# Substitutions in an antibody Fv against bacterial thioredoxin

A tryptophan immediately precedes the active-site cysteine motif of bacterial thioredoxin. Its large indole ring was the centrepiece of the site addressed by this antibody Fv.

Target sequence: MAENVLEFTDANFQSEVLEASEPVLVDFWAPWCGPCKMMMPTIEEIASDYSGRVRVGKLNTDENPGIASASSISAIPTVKLYKGGQVVETFVGVTPKERFAASLDSQL

Starting Fv: VH: EVQLVQSGAEVKKPGSSVKVSCKASGYDITESAMHWVRQAPGQGLEWIGEIYLKYGYWNYNQKFKDRATLTVDKSTSTAYMELSSLRSEDTAVYYCARWGYDMRQPEINIIWGQGTLVTVSS VL: DIQMTQSPSSVSASVGDRVTITCKASQGILKSLAWYQQKPGKSPKLLIYAANNLQSGVPSRFSDSGSGTDFTLTISSLQPEDFATYFCQQGQDSPFTFGGGTKVEIK

Backbone model:
Amino acid sequence: MAENVLEFTDANFQSEVLEASEPVLVDFWAPWCGPCKMMMPTIEEIASDYSGRVRVGKLNTDENPGIASASSISAIPTVKLYKGGQVVETFVGVTPKERFAASLDSQL
Amino acid sequence: EVQLVQSGAEVKKPGSSVKVSCKASGYDITESAMHWVRQAPGQGLEWIGEIYLKYGYWNYNQKFKDRATLTVDKSTSTAYMELSSLRSEDTAVYYCARWGYDMRQPEINIIWGQGTLVTVSS
Amino acid sequence: DIQMTQSPSSVSASVGDRVTITCKASQGILKSLAWYQQKPGKSPKLLIYAANNLQSGVPSRFSDSGSGTDFTLTISSLQPEDFATYFCQQGQDSPFTFGGGTKVEIK
């Protein structure tokens, strides 16, 4: 796992994502999902570029079915941007860095 | 209904190639990964690789990397697995399998083709 | 490659018996494991993925347990239609390897 990309779980989602004061970008993925792995370098770059301003992490849907179900994930990869405990944007499928950056910049 | 229909059985000589087809219906073949798996007679299953055309993603088992080629023809909704330099130990039933990413149904939507027997003998 | 060791290779049991099949991974795979049923001459059918995610139409007598390296498939009350070979497959890292299979025979 890259240094700036957090691990989100059923156990820590409330405190680390929903109660966070900064925006939180959550990458919903699974190990068997090739497209999810293709997008990992992009997530790592975003985490690095926005360090200190945006909390970025991944949630493994195989290991965390509770949050995956509660988040209404219809497909993977899916990235959700949380601000103030609410989803403010959802990205379904492999998404280029520029789209994440534009959305994050608009929320900062 | 998602269905995968594979080409018929083939008998091949050592050193030749085989190209197994897998025709998809009921979904857009470019929107899911297509996996290929083989099963030698009386044996277990062996993963060959996967292809996901929409994202330009290919992933091969290193055992087959130099001999296997996976392709998808969008216009005919057909996936292909070609295996070259055939040997007798390549005799197996070859399966295609679609891996769906629909999380609203808690199961992974894995649909298998009926299998294609490839026999390699001199 | 992650090696999947499945045991037993076969089991003979009566209708109504509890049948337990194990898979052991050579390294940790968290919960990324699938179980398949295969009847003679047929393609595999997915039963369970990632701990108790039973596929639609799979009877509740099928269950699994485990995390990390040690996994178990249980058939709580064996039925005549459960005569088949069962395989595990890890989904953690490619190549997505299979266990060697367990043939379940009904007495």

All structures and outcomes came from computation, and none was measured experimentally. Numbering is sequential along each chain, and residues without a heavy-chain or light-chain label belong to thioredoxin.

In the starting model, heavy-chain Trp99 and Tyr101 and light-chain Tyr49 and Phe96 surrounded the target's Trp32. Heavy-chain Tyr52, Tyr55 and Tyr57 covered a nonpolar patch around Pro35 and Met38, while light-chain CDR1 faced the acidic Asp62 and Glu63. Each mutant was compared with its parent, the best design up to that point.

## 1. Light-chain G91L

The light-chain G91L mutant ranked far worse than the starting design. The CDR3 glycine had formed a backbone-to-backbone hydrogen bond with Trp32. The mutant could not be placed reliably on the target, so its contacts offered no explanation.

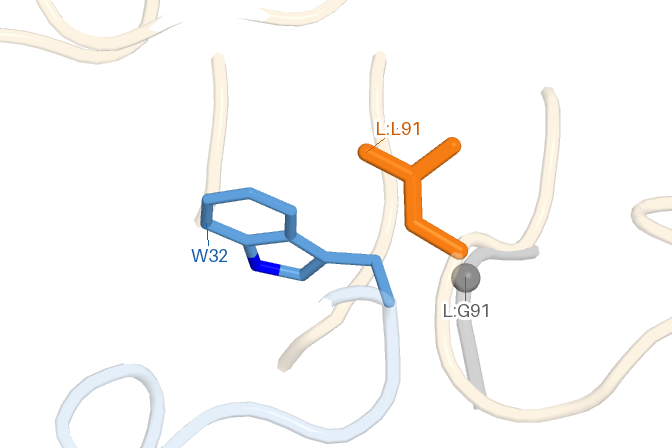
Light-chain G91L overlaid on the parent's pose beside Trp32, with the old side chain gray, the new one orange and the target blue. Dashes in these pictures mark polar contacts in a single prediction; the description keeps to bonds found in a majority of the models.

## 2. Light-chain L30R

Light-chain L30R improved predicted binding. The CDR1 leucine had simply rested against Glu63, whereas arginine kept that contact and formed salt bridges with Glu7 and Glu63. Charge complementarity probably outweighed the contacts lost elsewhere, including a backbone hydrogen bond from light-chain Lys31 to Glu63. This mutant became the parent.

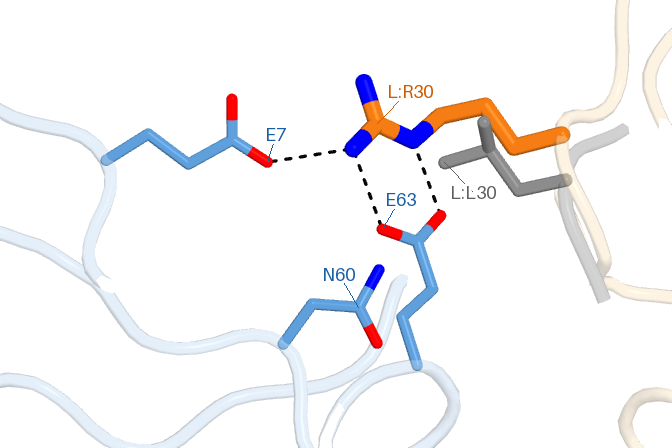
Light-chain L30R with target Glu7, Asn60 and Glu63.

## 3. Heavy-chain R104P/light-chain S32H

Combining heavy-chain R104P with light-chain S32H gave a predicted loss. The CDR3 arginine had no stable contact, and proline only grazed Ser74. Histidine reached further than the CDR1 serine, hydrogen bonding to Asn60, Asp62 and Glu63 and lying against Pro31, which light-chain Gln92 no longer touched. The added bonds may have been offset by crowding or by proline's restriction of the loop.

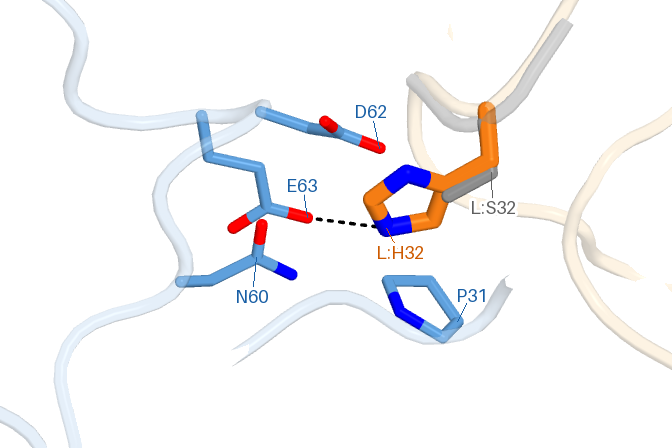
Light-chain S32H with target Pro31, Asn60, Asp62 and Glu63.

## 4. Heavy-chain Y57K/light-chain F96H

The modelled interface deteriorated sharply with heavy-chain Y57K/light-chain F96H. The tyrosine had covered Gly34 and Met38, and the phenylalanine had bordered Trp32. No dependable pose emerged. More polar side chains plausibly suited these nonpolar surfaces poorly, although neither substitution was tested alone.

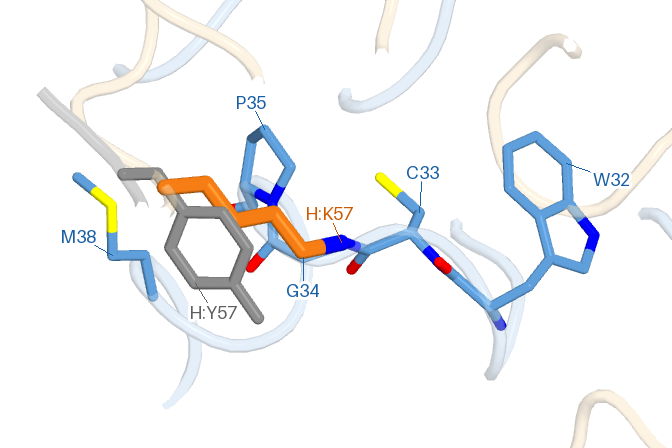
Heavy-chain Y57K overlaid on the parent's pose, near target Gly34, Pro35 and Met38.

## 5. Light-chain S32L/G91F

Light-chain S32L/G91F was far inferior by the score. Leucine lay against Pro31, which serine had only brushed. Phenylalanine contacted Trp32, but the glycine's backbone hydrogen bond disappeared, as did the packing of light-chain Tyr49 against Trp32. The new ring may have disturbed the fit around the indole.

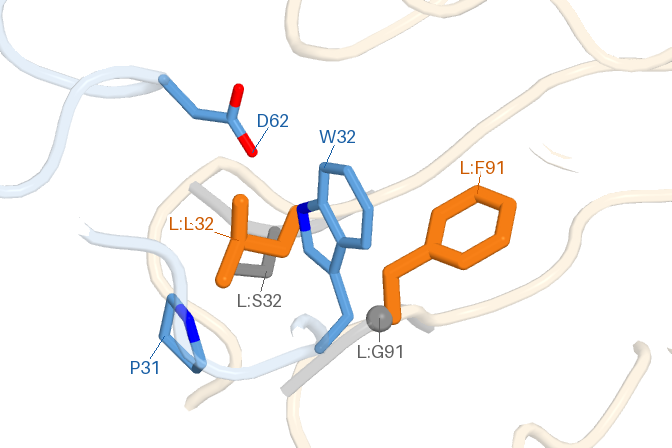
Light-chain S32L/G91F with target Pro31, Trp32 and Asp62.

## 6. Heavy-chain Y55N

A large predicted loss followed heavy-chain Y55N. This CDR2 tyrosine had spanned Pro35, Met38 and Val94, and the mutant had no reliable placement. Asparagine was probably too short and polar to cover the same hydrophobic surface.

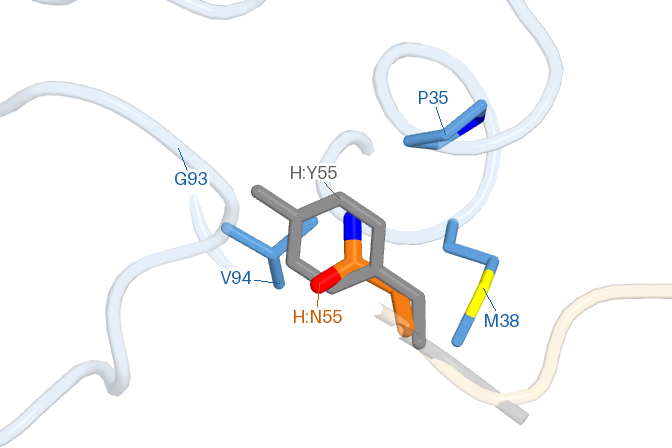
Heavy-chain Y55N with target Pro35, Met38, Gly93 and Val94.

## 7. Light-chain Q92E

Light-chain Q92E greatly reduced predicted binding. Glutamate preserved the glutamine's contact with Pro31 and its backbone hydrogen bond to Lys37. However, light-chain Arg30 lost its salt bridges to Glu7 and Glu63, while light-chain Lys31 regained its backbone bond to Glu63. The added negative charge may have diverted the arginine, an indirect cost of a substitution that hardly changed shape.

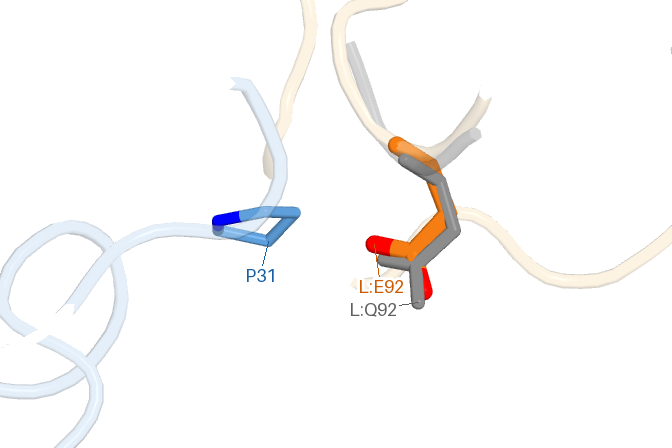
Light-chain Q92E with target Pro31.

## 8. Heavy-chain Y55W/light-chain Y49V

The heavy-chain Y55W/light-chain Y49V mutant ranked far worse. Tryptophan retained Pro35 and Val94 but exchanged Met38 for Gly93. Valine made no lasting contact where the framework tyrosine had packed against and hydrogen bonded to Trp32 and Asp62. Removing that ring was a likely cause, though the tryptophan may have contributed.

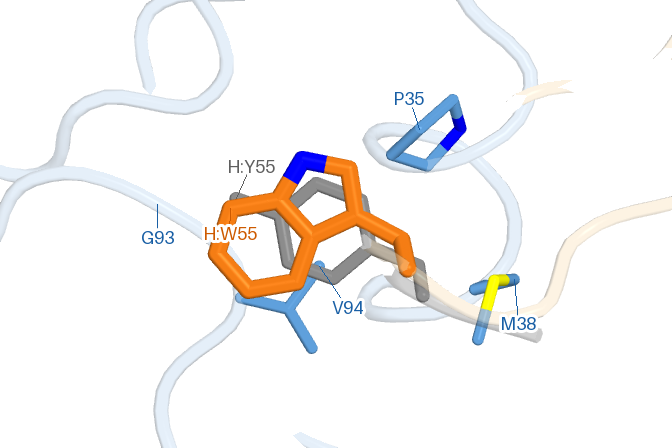
Heavy-chain Y55W with target Pro35, Met38, Gly93 and Val94.

## 9. Light-chain R30Q

Predicted binding was reduced by light-chain R30Q. Glutamine still lay against Glu63 but, being neutral, could not reproduce the salt bridges. Both leucine and glutamine had now ranked below arginine, suggesting that this position benefited from positive charge more than from polarity alone.

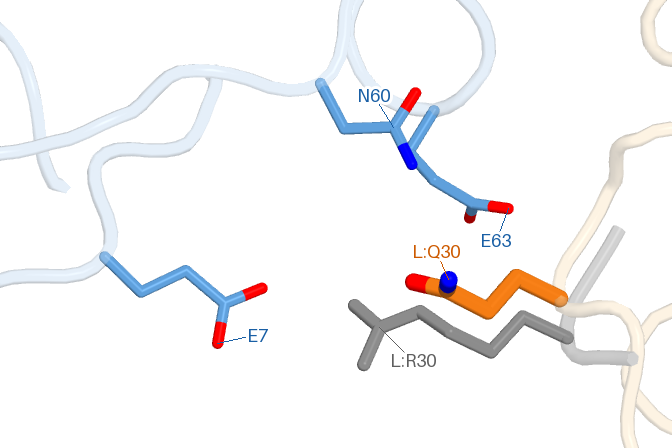
Light-chain R30Q with target Glu7, Asn60 and Glu63.

## 10. Heavy-chain W99F

With heavy-chain W99F, the modelled interface deteriorated. Both the old and new CDR3 rings touched Trp32, so the contacts alone did not explain the difference. The smaller phenylalanine perhaps buried the target's indole less completely.

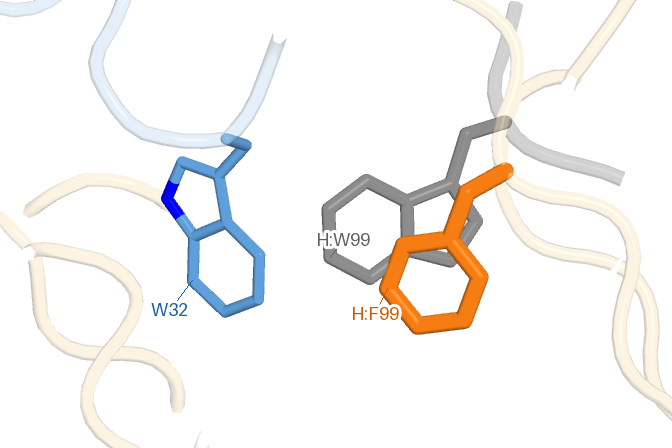
Heavy-chain W99F with target Trp32.

## 11. Heavy-chain Y55V/Y101T

Heavy-chain Y55V/Y101T produced a large predicted loss. The pair removed one ring from the Pro35 patch and another from Trp32 and Ile76, leaving the pose uncertain. Short, branched side chains presumably could not reach across these surfaces, but their separate effects were unresolved.

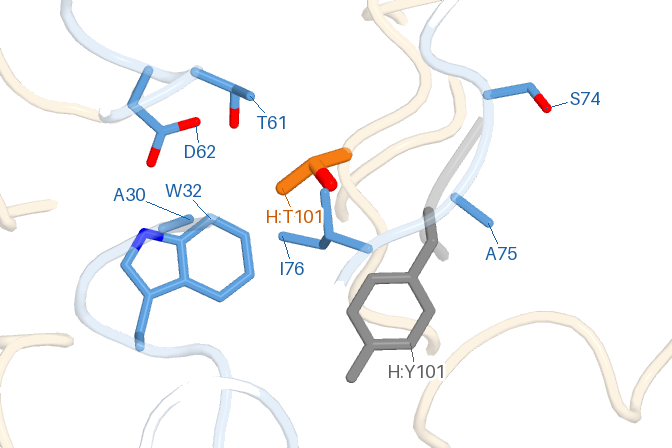
Heavy-chain Y101T with target residues including Trp32, Thr61 and Ile76.

## 12. Heavy-chain R104F/light-chain D93E

Heavy-chain R104F/light-chain D93E left predicted binding essentially unchanged, and the parent was retained. Neither arginine nor phenylalanine engaged the target consistently. The light-chain aspartate had formed a salt bridge with Lys37, which glutamate scarcely touched. That bridge may have contributed little, unless the other substitution compensated.

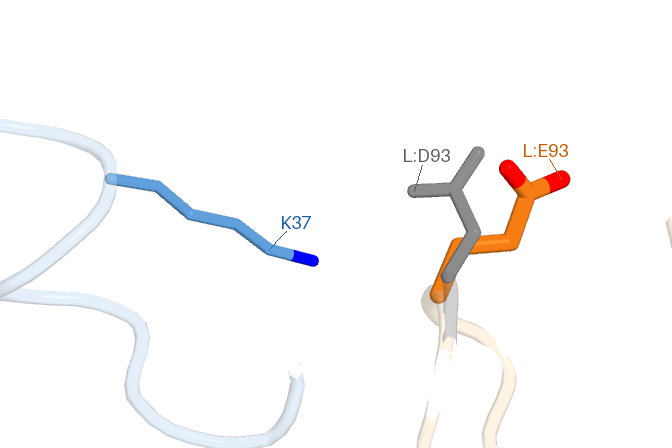
Light-chain D93E with target Lys37.

## 13. Heavy-chain M103A/E107S

Heavy-chain M103A/E107S produced a predicted gain. Methionine had only skimmed Ser74, and alanine likewise skimmed Ile73 and Ser74. Neither glutamate nor serine held a persistent contact. Nearby, however, heavy-chain Tyr101 now packed against Ile73 and hydrogen bonded to its backbone, although light-chain Tyr49 lost its hydrogen bond to Asp62.

Smaller side chains may have let CDR3 settle differently, or removing a negative charge may have helped near an acidic surface. Both substitutions were carried forward.

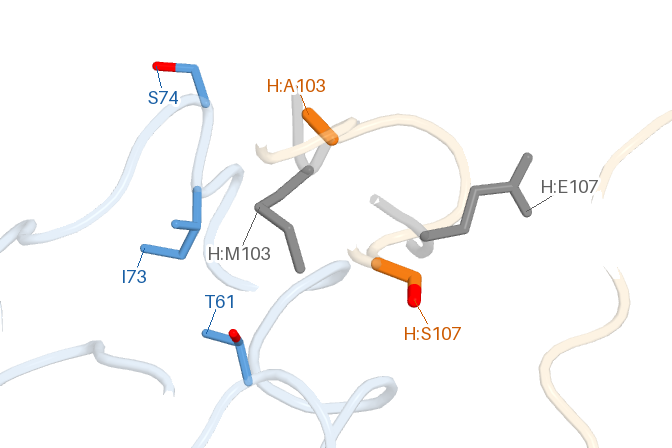
Heavy-chain M103A/E107S with target Thr61, Ile73 and Ser74.

## 14. Heavy-chain S107R/light-chain G91L

The heavy-chain S107R/light-chain G91L mutant was superior by the score and became the parent. Unlike serine, arginine reached Thr61 and Pro65, hydrogen bonding to the Pro65 backbone and to Ser69. Leucine kept the backbone bond to Trp32 and added side-chain packing. Light-chain Tyr49 recovered its bond to Asp62, while light-chain Gln92 lost contact with Pro31.

Light-chain G91L alone had ranked far worse in the starting design, so its fit apparently depended on the surrounding sequence. Whether it helped here or was merely tolerated could not be determined.

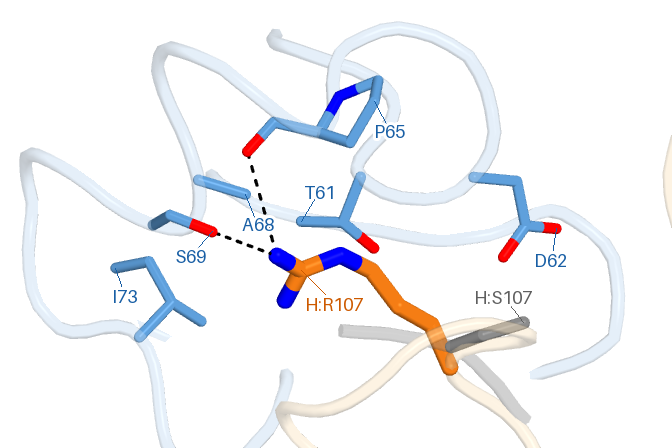
Heavy-chain S107R with target residues including Thr61, Pro65 and Ser69.

## 15. Light-chain S32N/Y49F

Light-chain S32N/Y49F ranked about level with the parent and was not kept. Asparagine made fuller contact with Pro31 than serine had. Phenylalanine remained against Trp32 and Asp62 but lacked the hydroxyl for hydrogen bonding. Together with the earlier valine mutant, this suggested that the ring mattered more than its hydroxyl, although both comparisons involved a second substitution.

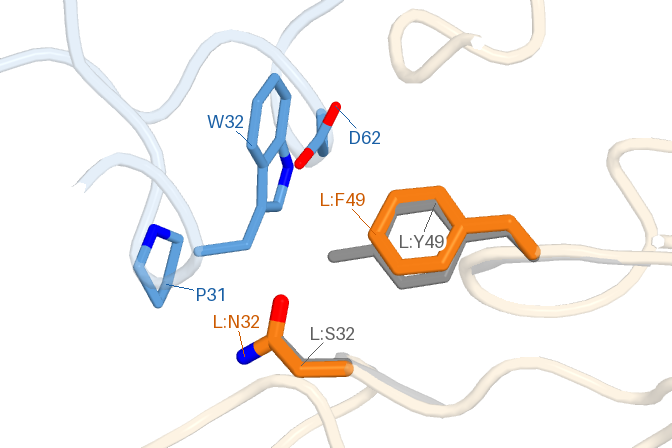
Light-chain S32N/Y49F with target Pro31, Trp32 and Asp62.

## The resulting design and the target's preferences

Mutant 14 was the best overall and ranked far better than the start, with a confidently modelled interface. It carried heavy-chain M103A/E107R and light-chain L30R/G91L.

Final Fv: VH: EVQLVQSGAEVKKPGSSVKVSCKASGYDITESAMHWVRQAPGQGLEWIGEIYLKYGYWNYNQKFKDRATLTVDKSTSTAYMELSSLRSEDTAVYYCARWGYDARQPRINIIWGQGTLVTVSS VL: DIQMTQSPSSVSASVGDRVTITCKASQGIRKSLAWYQQKPGKSPKLLIYAANNLQSGVPSRFSDSGSGTDFTLTISSLQPEDFATYFCQQLQDSPFTFGGGTKVEIK

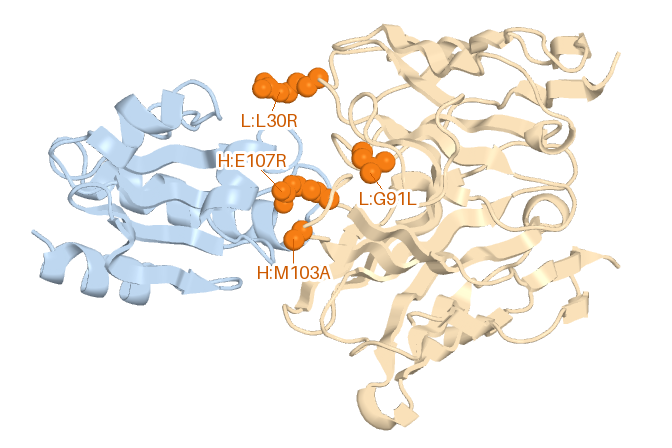
The final complex, with thioredoxin pale blue, the Fv pale orange and side chains differing from the start as orange spheres.

The predictions favored an aromatic enclosure for Trp32, built from heavy-chain Trp99 and Tyr101, light-chain Phe96, and tyrosine or phenylalanine at light-chain position 49. They also favored keeping the heavy-chain CDR2 tyrosines over Pro35 and Met38, with the clearest evidence at position 55. At the edges, the preferred design placed light-chain Arg30 against Glu7 and Glu63 and heavy-chain Arg107 along the helix bearing Pro65 and Ser69. That heavy-chain arginine, like the small alanine at heavy-chain position 103, was supported only as part of a pair.

The models argued against shrinking the central aromatic residues, neutralizing light-chain position 30 or placing an acid at light-chain position 92. Bulk at light-chain position 91 called for caution, as it was favored only in a combination that preserved the backbone hydrogen bond to Trp32.